# What Does YybR Want From a Nanobody? A Design Walkthrough

The target is the putative HTH-type transcriptional regulator YybR from Pseudomonadota.

Target sequence: MTNEKRPPWNPYLATCPTRQVLDCVADKWAVLIIGLLLGGPRRFGELRRDIEGVSQKMLTQTLRSLERDGIIDRKVFASVPPKVEYSLSTLGESLATALDELRLWAEKNIEDVLRNRELYDGASDRQE

Starting nanobody, the first parent: EVQLVESGGGLVQAGGSLRLSCVASGIDVEYSELAWYRQPPGNERDWVATIYDEDPTYADSVKGRFTVSRDNAKNTLYLQMNSLEPEDTATYYCWDVLLEIWGQGTLVTVSS

Here is the predicted structure of the unmutated complex.
Amino acid sequence: MTNEKRPPWNPYLATCPTRQVLDCVADKWAVLIIGLLLGGPRRFGELRRDIEGVSQKMLTQTLRSLERDGIIDRKVFASVPPKVEYSLSTLGESLATALDELRLWAEKNIEDVLRNRELYDGASDRQE
Amino acid sequence: EVQLVESGGGLVQAGGSLRLSCVASGIDVEYSELAWYRQPPGNERDWVATIYDEDPTYADSVKGRFTVSRDNAKNTLYLQMNSLEPEDTATYYCWDVLLEIWGQGTLVTVSS
Repeated sequence: MTNEKRPPWNPYLATCPTRQVLDCVADKWAVLIIGLLLGGPRRFGELRRDIEGVSQKMLTQTLRSLERDGIIDRKVFASVPPKVEYSLSTLGESLATALDELRLWAEKNIEDVLRNRELYDGASDRQE
Repeated sequence: EVQLVESGGGLVQAGGSLRLSCVASGIDVEYSELAWYRQPPGNERDWVATIYDEDPTYADSVKGRFTVSRDNAKNTLYLQMNSLEPEDTATYYCWDVLLEIWGQGTLVTVSS
């Protein structure tokens, strides 16, 4: 009989659970949070301040999703009042490495992307 | 500006009930983490209850007697206190765990 190992995951199937991770990290807020946490633990207010344009709703929902997936850890330090910090888990650090390559690509290529967008939009507006 | 304002405290006899309210402004309670603390006279502030993503948790001393709840439409956190004991006498505070903001407190006195 063959090995009881399951077949490799196939993200081109609609039911593949690896799509759930792809959906998570396709959210720009998740990528930005992970990037900040590479620099060390942060509190909610620090993340909210450092990520321009993020609402309390989006930051809360994204942090809960990342925690649920084990990408970040939420630590409560005993005090009165308690202090809460977010940090990357070991799993989150490995994901951050992959995302850092994407961030570097984006920073290197954003001018070309914007230029191509302007060309496309200019062609759409072209008239006689 | 964020503010938390507690109300509903007062004098009640042992075995009685009280409902505390914490009205928030400048924040959305649905997307925060809110807690009740209490400070008995001459003592340190103690945790009572927290509500996180619809999941309440309680200190052992209040389980079964106190219920924390949230009304998102009114942007208000509640603490329903039943079967009150003199040991529950304290100033009760609302705390936003994420934004790290205290309310001003409301005094509860339970007489025997």

Every structure and every outcome below is computed, not measured: a structure prediction model builds each complex, and each effect comes from comparing how the modelled interfaces score.

## 1. Y31L/E33D/E100I

Classify the Y31L/E33D/E100I variant as affinity-enhancing, affinity-reducing, or neutral toward the target.

Prediction: Affinity-reducing, by a wide margin. The parent stays the starting nanobody, whose residues are numbered sequentially along the chain.

Positions 31 and 33 sit in the nanobody's CDR1, and position 100 in its CDR3. In the parent, Tyr31 packs against the target's Gln56, Lys57, Thr60 and Gln61, and its backbone hydrogen-bonds to Gln56 and Thr60. Glu33 pairs with the target's Arg74, and Glu100 with the target's Arg43, both through salt bridges. In the variant, the model can't settle any of the three new side chains with confidence. Leucine lacks tyrosine's ring and hydroxyl, and isoleucine can't answer an arginine's charge, so either loss may contribute. With three edits made together, the blame can't be divided.

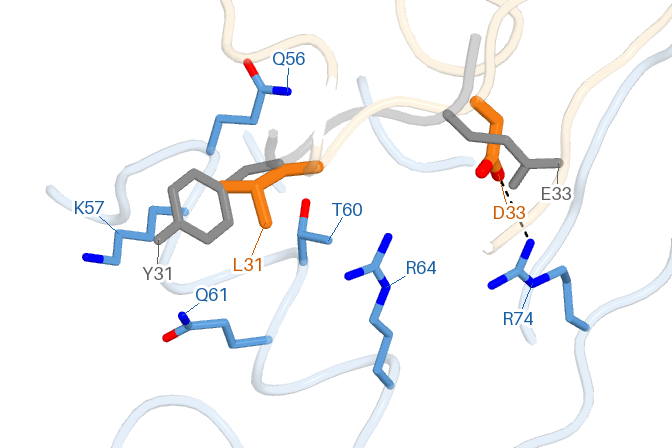
Close-up of Y31L and E33D with target residues Gln56, Lys57, Thr60, Gln61, Arg64 and Arg74; the old side chains are gray, the new ones orange and the target's residues blue. Here and below, any dashes link polar atoms that lie close in one sampled model; some don't hold up in repeat predictions, and the text doesn't count them.

## 2. Y31M/L98I

If you tried Y31M/L98I in the binder, what outcome for binding would you anticipate?

Prediction: A decline. The parent is unchanged.

Tyr31 is again the CDR1 residue lying across the target's Gln56, Lys57, Thr60 and Gln61. Leu98, in CDR3, packs on the target's Phe44. Neither methionine at 31 nor isoleucine at 98 gets a dependable position in the model. Methionine is flexible and has no aromatic ring, so it is probably a poor stand-in for tyrosine on this mixed polar surface. Isoleucine is as oily as leucine but branches differently, and its share of the loss can't be separated here.

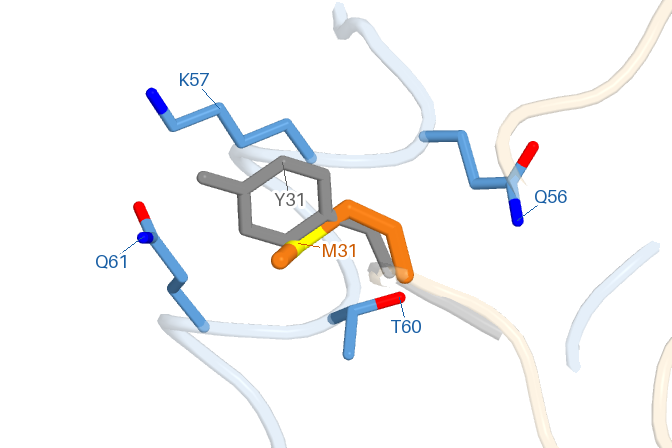
Close-up of Y31M with target residues Gln56, Lys57, Thr60 and Gln61.

## 3. E33F/L99N

Does the E33F/L99N variant hold on to the target more tightly?

Prediction: Seemingly not; its grip loosens. The parent carries on as before.

In the parent, Glu33 forms its salt bridge with the target's Arg74, while Leu99 in CDR3 packs on the target's Phe44. Phe33 gives up the charge pairing and packs on the target's Val84 instead. Asn99 loses Phe44 and makes only slight contact with the target's Arg48 and Gln56. A likely reason is that asparagine, being polar, is a weak partner for the oily ring of Phe44. The new packing by Phe33 doesn't make up the difference, though the pair can't show whether that edit helps or hurts by itself.

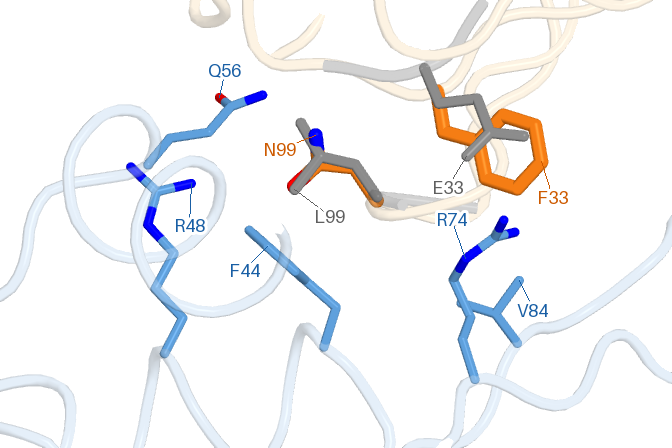
Close-up of E33F and L99N with target residues Phe44, Arg48, Gln56, Arg74 and Val84.

## 4. I27R/L98I

Does I27R/L98I undermine what the parent already does well against the target?

Prediction: Yes, it undermines it. The starting nanobody is still the parent.

Ile27, at the beginning of CDR1, only grazes the target's Gln56. Arg27 forms a hydrogen bond with that same residue, and Ile98 keeps the packing on Phe44 while adding Gln56. Trp102, in the framework, also gains packing on the target's Pro82. Set against this, Tyr31 loses its packing on Gln56, Thr60 and Gln61. The inference is that the new contacts crowd or shift CDR1 and cost more than they bring, but which edit disturbs Tyr31 is unclear.

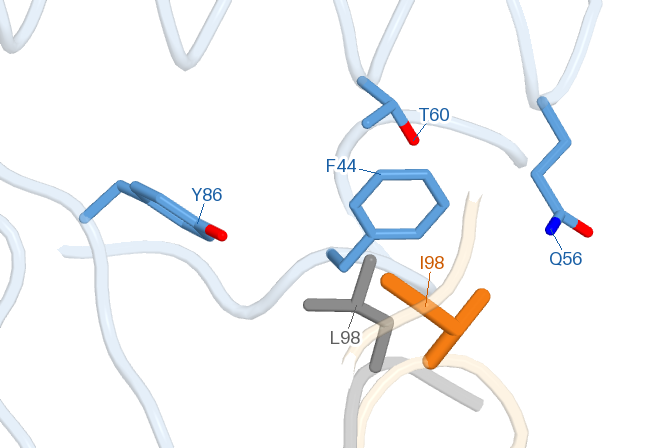
Close-up of L98I with target residues Phe44, Gln56, Thr60 and Tyr86.

## 5. Y52D/D53E/V97I

Classify the Y52D/D53E/V97I variant as affinity-enhancing, affinity-reducing, or neutral toward the target.

Prediction: Affinity-enhancing. All three edits are carried forward into the new parent.

Positions 52 and 53 are neighbors in CDR2, and 97 is in CDR3. Tyr52 packs on the target's Arg64 and hydrogen-bonds to its Glu67; Asp52 has no steady contact in its place. Glu53 keeps both the packing and the salt bridge that Asp53 made with Arg64. Ile97 touches Val84 more lightly than Val97 did. Elsewhere, Ser32 gains a hydrogen bond to Gln56 and Leu98 gains packing on Val84, while Tyr31 loses Gln61, Trp95 loses Pro82, and Tyr37 trades Pro82 for Pro81. That mixed tally doesn't clearly explain the gain. One tentative inference is that a second acidic residue suits a surface carrying Arg64 and Arg74.

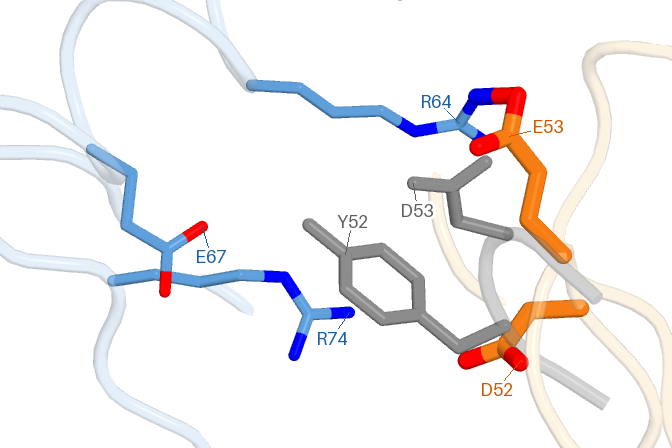
Close-up of D53E and Y52D with target residues Arg64, Glu67 and Arg74.

## 6. E33L/L99F

If you tried E33L/L99F in the binder, what outcome for binding would you anticipate?

Prediction: An improvement. Both edits join the parent.

Glu33 gives up its salt bridge with the target's Arg74, and Leu33 only brushes Arg74 and Val84. However, Asp52, carried in from the previous parent, now forms a salt bridge with Arg74. In CDR3, Phe99 still packs on the target's Phe44 and extends to Arg48 and Gln56. Tyr31 also regains Gln61, and Tyr37 regains Pro82, while Ser32 loses its hydrogen bond to Gln56. The broader aromatic surface at 99 is a plausible source of the gain, but the two edits arrive together and neither can claim it.

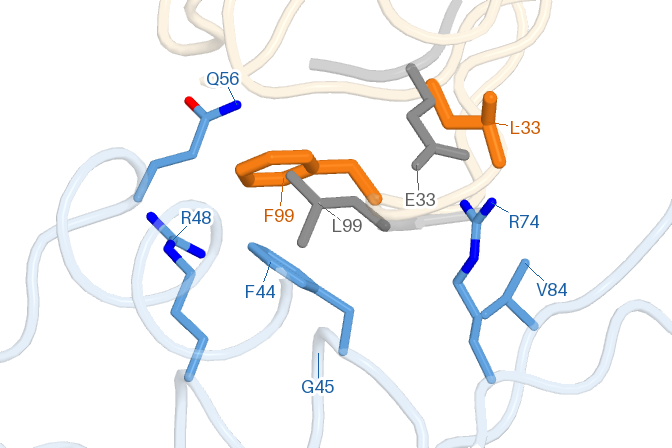
Close-up of L99F and E33L with target residues Phe44, Gly45, Arg48, Gln56, Arg74 and Val84.

## 7. F99Y/E100L

Does the F99Y/E100L variant hold on to the target more tightly?

Prediction: Seemingly not; its grip loosens, and by a lot. The parent keeps Phe99 and Glu100.

These CDR3 neighbors do different jobs in the parent. Phe99 packs on the target's Phe44, Arg48 and Gln56, while Glu100 packs on Arg43 and forms a salt bridge with it. After the edits, the model is unsure where either side chain goes. Leucine has no charge to offer Arg43, which is the likelier trouble, since tyrosine at least keeps the ring. Still, the variant doesn't isolate one edit from the other.

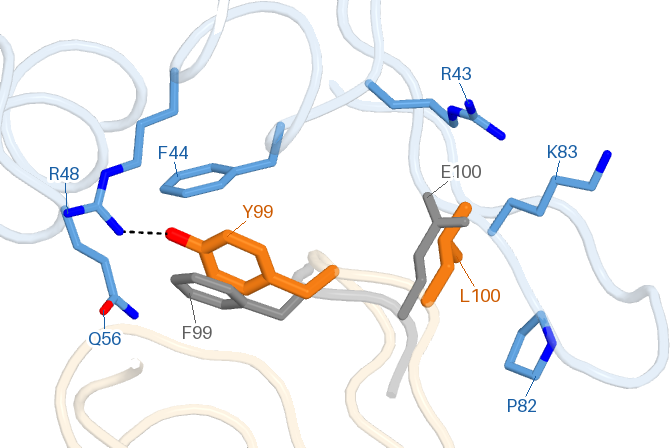
Close-up of F99Y and E100L with target residues Arg43, Phe44, Arg48, Gln56, Pro82 and Lys83.

## 8. S32I

Does S32I undermine what the parent already does well against the target?

Prediction: Yes, it undermines it, and severely. Ser32 remains in the parent.

This is a single edit, so the effect belongs to position 32. Ser32 sits in CDR1 beside Tyr31 and makes only slight contact with the target's Gln56. Ile32 has no trustworthy placement in the model. So small a contact can't account for so large a loss. The probable problem is isoleucine itself, a bulkier, oily side chain put where a small polar one sits beside a polar glutamine.

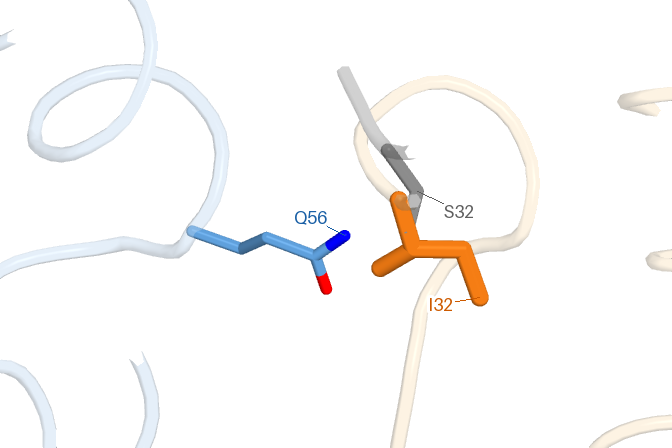
Close-up of S32I with target residue Gln56.

## 9. D52I/E53D/F99N

Classify the D52I/E53D/F99N variant as affinity-enhancing, affinity-reducing, or neutral toward the target.

Prediction: Affinity-reducing. None of the three edits is kept.

Asp52 holds the target's Arg74 by a salt bridge in the parent, and Ile52 merely touches it. Asp53 takes up some of the slack, forming salt bridges with both Arg64 and Arg74. At 99, phenylalanine's packing on Phe44, Arg48 and Gln56 gives way to one hydrogen bond from asparagine to Gln56. Around the edits, Ile27 gains packing on Gln56 and the backbone of Glu30 gains a hydrogen bond to Arg64, but Asp28's backbone bond to Gln56 and Tyr31's packing on it disappear. Losing the aromatic side chain over Phe44 is a reasonable suspect, though the loss is shared among three edits.

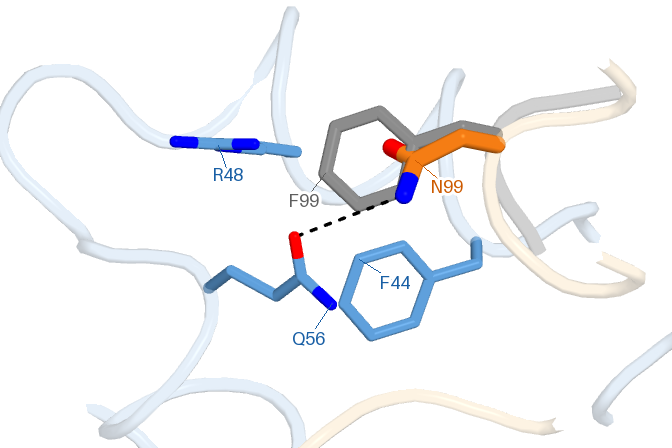
Close-up of F99N with target residues Phe44, Arg48 and Gln56.

## 10. W95M

If you tried W95M in the binder, what outcome for binding would you anticipate?

Prediction: An improvement. Met95 enters the parent.

Trp95, at the start of CDR3, packs on the target's Pro81 and Pro82, and its side chain hydrogen-bonds to the backbone of Pro82. Met95 keeps only the packing on Pro82. Meanwhile, the backbone of Glu30, over in CDR1, gains a hydrogen bond to the target's Arg64. As a single edit, W95M earns the credit, yet the local contacts shrink and don't explain why. The most that can be inferred is that methionine, still nonpolar, remains a fair match for proline.

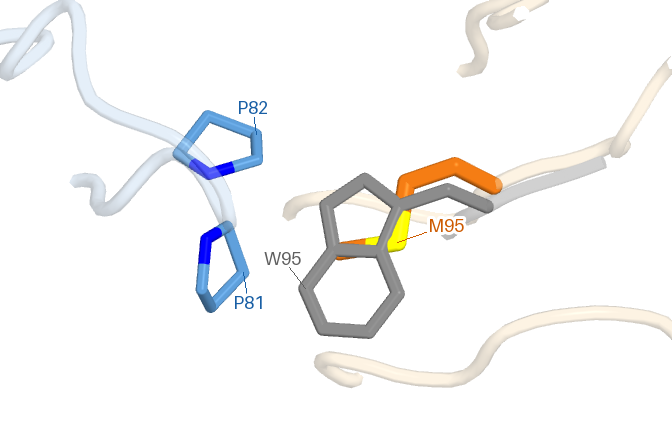
Close-up of W95M with target residues Pro81 and Pro82.

## 11. Y31I/I97T

Does the Y31I/I97T variant hold on to the target more tightly?

Prediction: Seemingly not; its grip loosens dramatically. The parent retains Tyr31 and Ile97.

Ile31 still packs on the target's Gln56 and Lys57, but Thr60 and Gln61 are lost, along with both backbone hydrogen bonds to Gln56 and Thr60. Glu30's backbone bond to Arg64 goes too. In CDR3, Thr97 keeps the packing on Pro82 and adds Val84, so its contacts look no poorer. The visible damage is in CDR1, which suggests that isoleucine, without a ring, can't cover what tyrosine covers. Threonine's part remains unresolved.

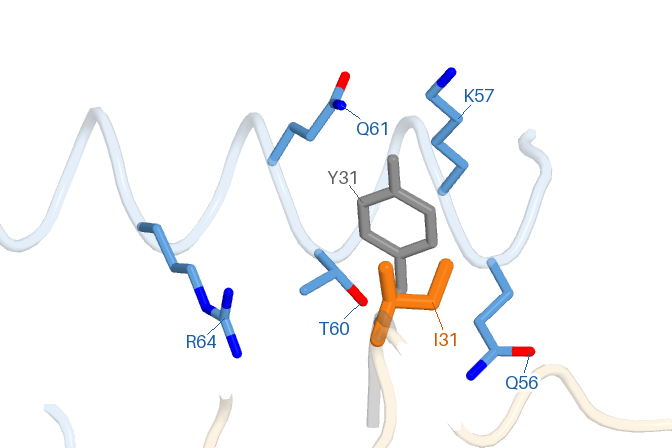
Close-up of Y31I with target residues Gln56, Lys57, Thr60, Gln61 and Arg64.

## 12. I97W

Does I97W undermine what the parent already does well against the target?

Prediction: No, it keeps pace. With no gain to bank, the parent stays as it is.

Ile97 packs on the target's Pro82. Trp97 does so too, and reaches Val76 and Val84 as well. More contact brings no predicted benefit here. A fair inference is that this nonpolar patch accepts oily side chains of quite different sizes.

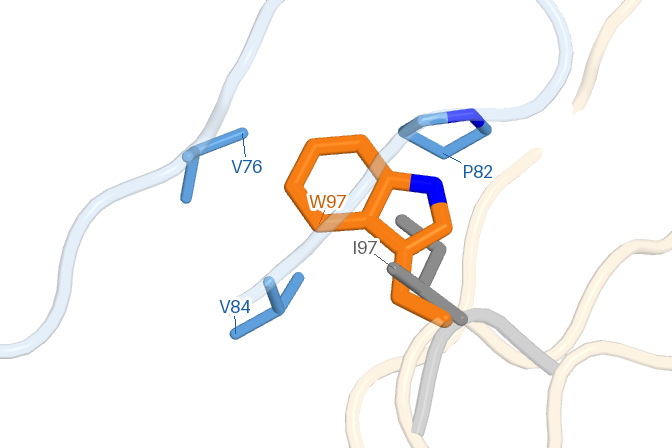
Close-up of I97W with target residues Val76, Pro82 and Val84.

## 13. Y31W/L33R

Classify the Y31W/L33R variant as affinity-enhancing, affinity-reducing, or neutral toward the target.

Prediction: Affinity-reducing. The parent is untouched.

Trp31 reproduces everything Tyr31 does: the same packing on Gln56, Lys57, Thr60 and Gln61, and the same two backbone hydrogen bonds. Position 33 looks different. Leu33 lightly touches the target's Arg74 and Val84, whereas Arg33 places a second positive charge near Arg74. Asp52's salt bridge with Arg74 is lost, as is Glu30's backbone bond to Arg64. Repulsion between like charges is the likely reason, although a hidden cost from tryptophan can't be excluded.

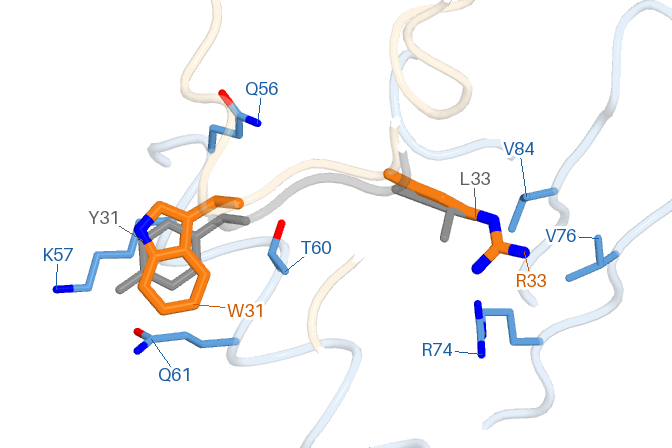
Close-up of Y31W and L33R with target residues Gln56, Lys57, Thr60, Gln61, Arg74, Val76 and Val84.

## 14. S32T

If you tried S32T in the binder, what outcome for binding would you anticipate?

Prediction: Essentially no change. Ser32 stays in the parent.

Ser32 lightly touches the target's Gln56 and Arg64, and Thr32 does the same. Threonine adds only a methyl group and keeps the hydroxyl, so it probably passes as another small polar residue in this part of CDR1.

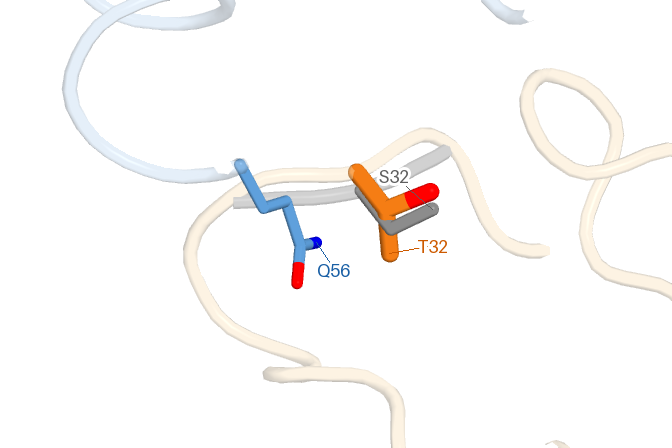
Close-up of S32T with target residue Gln56.

## 15. E53D

Does the E53D variant hold on to the target more tightly?

Prediction: Seemingly not; its grip stays similar. Glu53 remains in the parent.

In CDR2, Glu53 packs on the target's Arg64 and forms a salt bridge with it, and Asp53 does both as well. The two side chains differ in length but share a negative charge, which is presumably what Arg64 calls for.

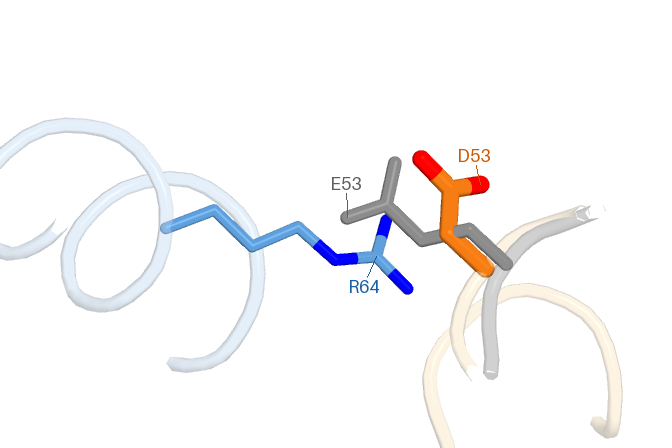
Close-up of E53D with target residue Arg64.

## 16. D28N

Does D28N undermine what the parent already does well against the target?

Prediction: No, it keeps pace. Asp28 stays where it is.

Residue 28, in CDR1, meets the target through its backbone, which hydrogen-bonds to Gln56. Asn28 preserves that bond. Since the contact doesn't depend on the side chain, swapping a charged one for a neutral one of similar size plausibly matters little.

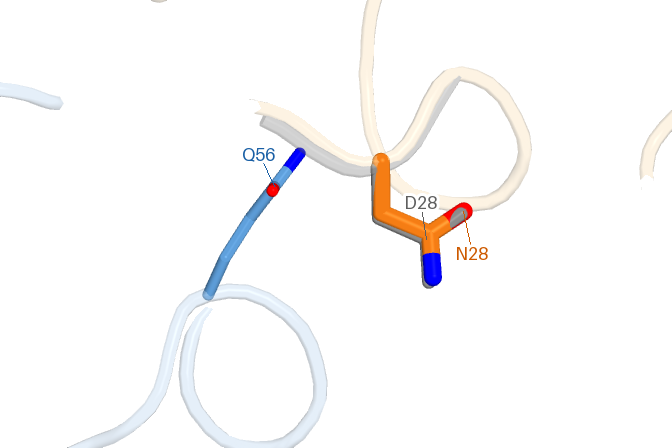
Close-up of D28N with target residue Gln56.

## 17. Y31F/E53N/L98I

Classify the Y31F/E53N/L98I variant as affinity-enhancing, affinity-reducing, or neutral toward the target.

Prediction: Affinity-reducing. The parent keeps its own residues at all three positions.

Phe31 retains all of Tyr31's listed contacts, and Ile98 still packs on the target's Phe44 and Val84, as Leu98 does. The clear change is at 53: Asn53 packs on Arg64 but no longer forms the salt bridge. Loss of that charge is the natural suspect, while subtler costs at 31 and 98 stay possible.

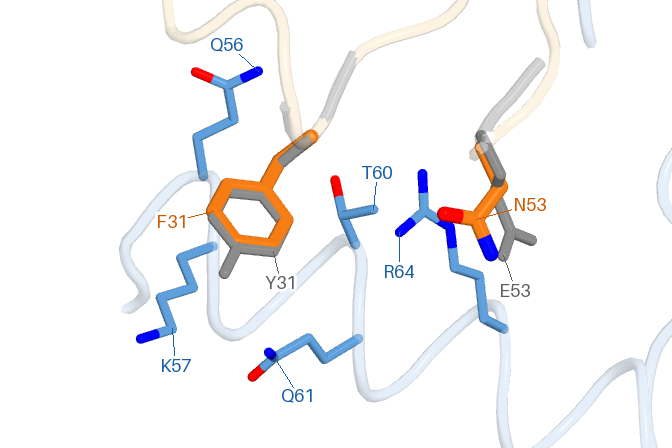
Close-up of Y31F and E53N with target residues Gln56, Lys57, Thr60, Gln61 and Arg64.

## 18. Y31W/S32R/L98N

If you tried Y31W/S32R/L98N in the binder, what outcome for binding would you anticipate?

Prediction: A decline, and a steep one. The parent stands.

The model loses its confidence in all three new side chains. In the parent, Tyr31 covers the target's Gln56, Lys57, Thr60 and Gln61, Ser32 lightly touches Gln56 and Arg64, and Leu98 packs on Phe44 and Val84. Arg32 would bring positive charge toward Arg64, and Asn98 would set a polar group against oily residues. Either mismatch could contribute, and the variant can't rank them.

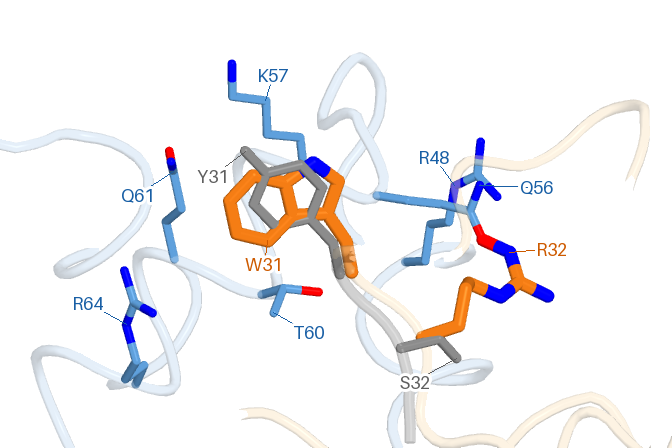
Close-up of Y31W and S32R with target residues Arg48, Gln56, Lys57, Thr60, Gln61 and Arg64.

## The best design

The last parent is the overall best, E33L/Y52D/D53E/W95M/V97I/L99F relative to the start, and its predicted binding is far better than the starting nanobody's.

Final sequence: EVQLVESGGGLVQAGGSLRLSCVASGIDVEYSLLAWYRQPPGNERDWVATIDEEDPTYADSVKGRFTVSRDNAKNTLYLQMNSLEPEDTATYYCMDILFEIWGQGTLVTVSS

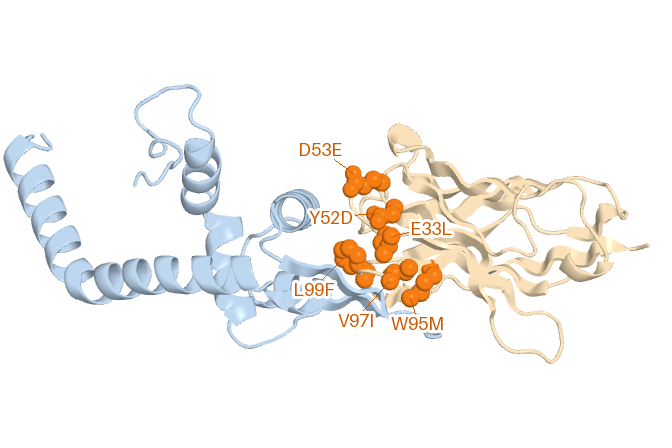
The whole final complex, with the target pale blue, the binder pale orange and the side chains that differ from the start shown as orange spheres.

## What this target wants from a binder

The predictions favor a nanobody that sets acidic side chains against the target's arginines and oily ones against its nonpolar patches.

For charge, the binder's positions 52, 53 and 100 matter most, facing the target's Arg74, Arg64 and Arg43. Aspartate and glutamate look interchangeable at 53. Keep glutamate at 100: both oily replacements appear in variants that fail badly, though never alone. Avoid adding arginine near Arg74 or Arg64; it appears at 33 and 32 only in losing combinations.

For oily contact, the predictions favor phenylalanine at 99 and leucine at 98, both against Phe44. Asparagine at either position appears only in losing variants, as does isoleucine at 98, always with other edits. Near Pro82, methionine beats tryptophan at 95, while isoleucine and tryptophan perform alike at 97. Leucine at 33 belongs to an improving pair, so its own value is unproven.

In CDR1, keep Tyr31 over Gln56, Lys57, Thr60 and Gln61. No substitute appears in a winning variant, although phenylalanine and tryptophan can preserve its contacts and were never tested alone. Next to it, position 32 should stay small and polar: threonine is tolerated, isoleucine is not. Position 28 works through its backbone and accepts aspartate or asparagine.

Finally, contact counts can mislead. W95M gains while losing local contacts, and I97W adds contacts without gaining, so a fuller-looking interface is not necessarily a better one, even by prediction.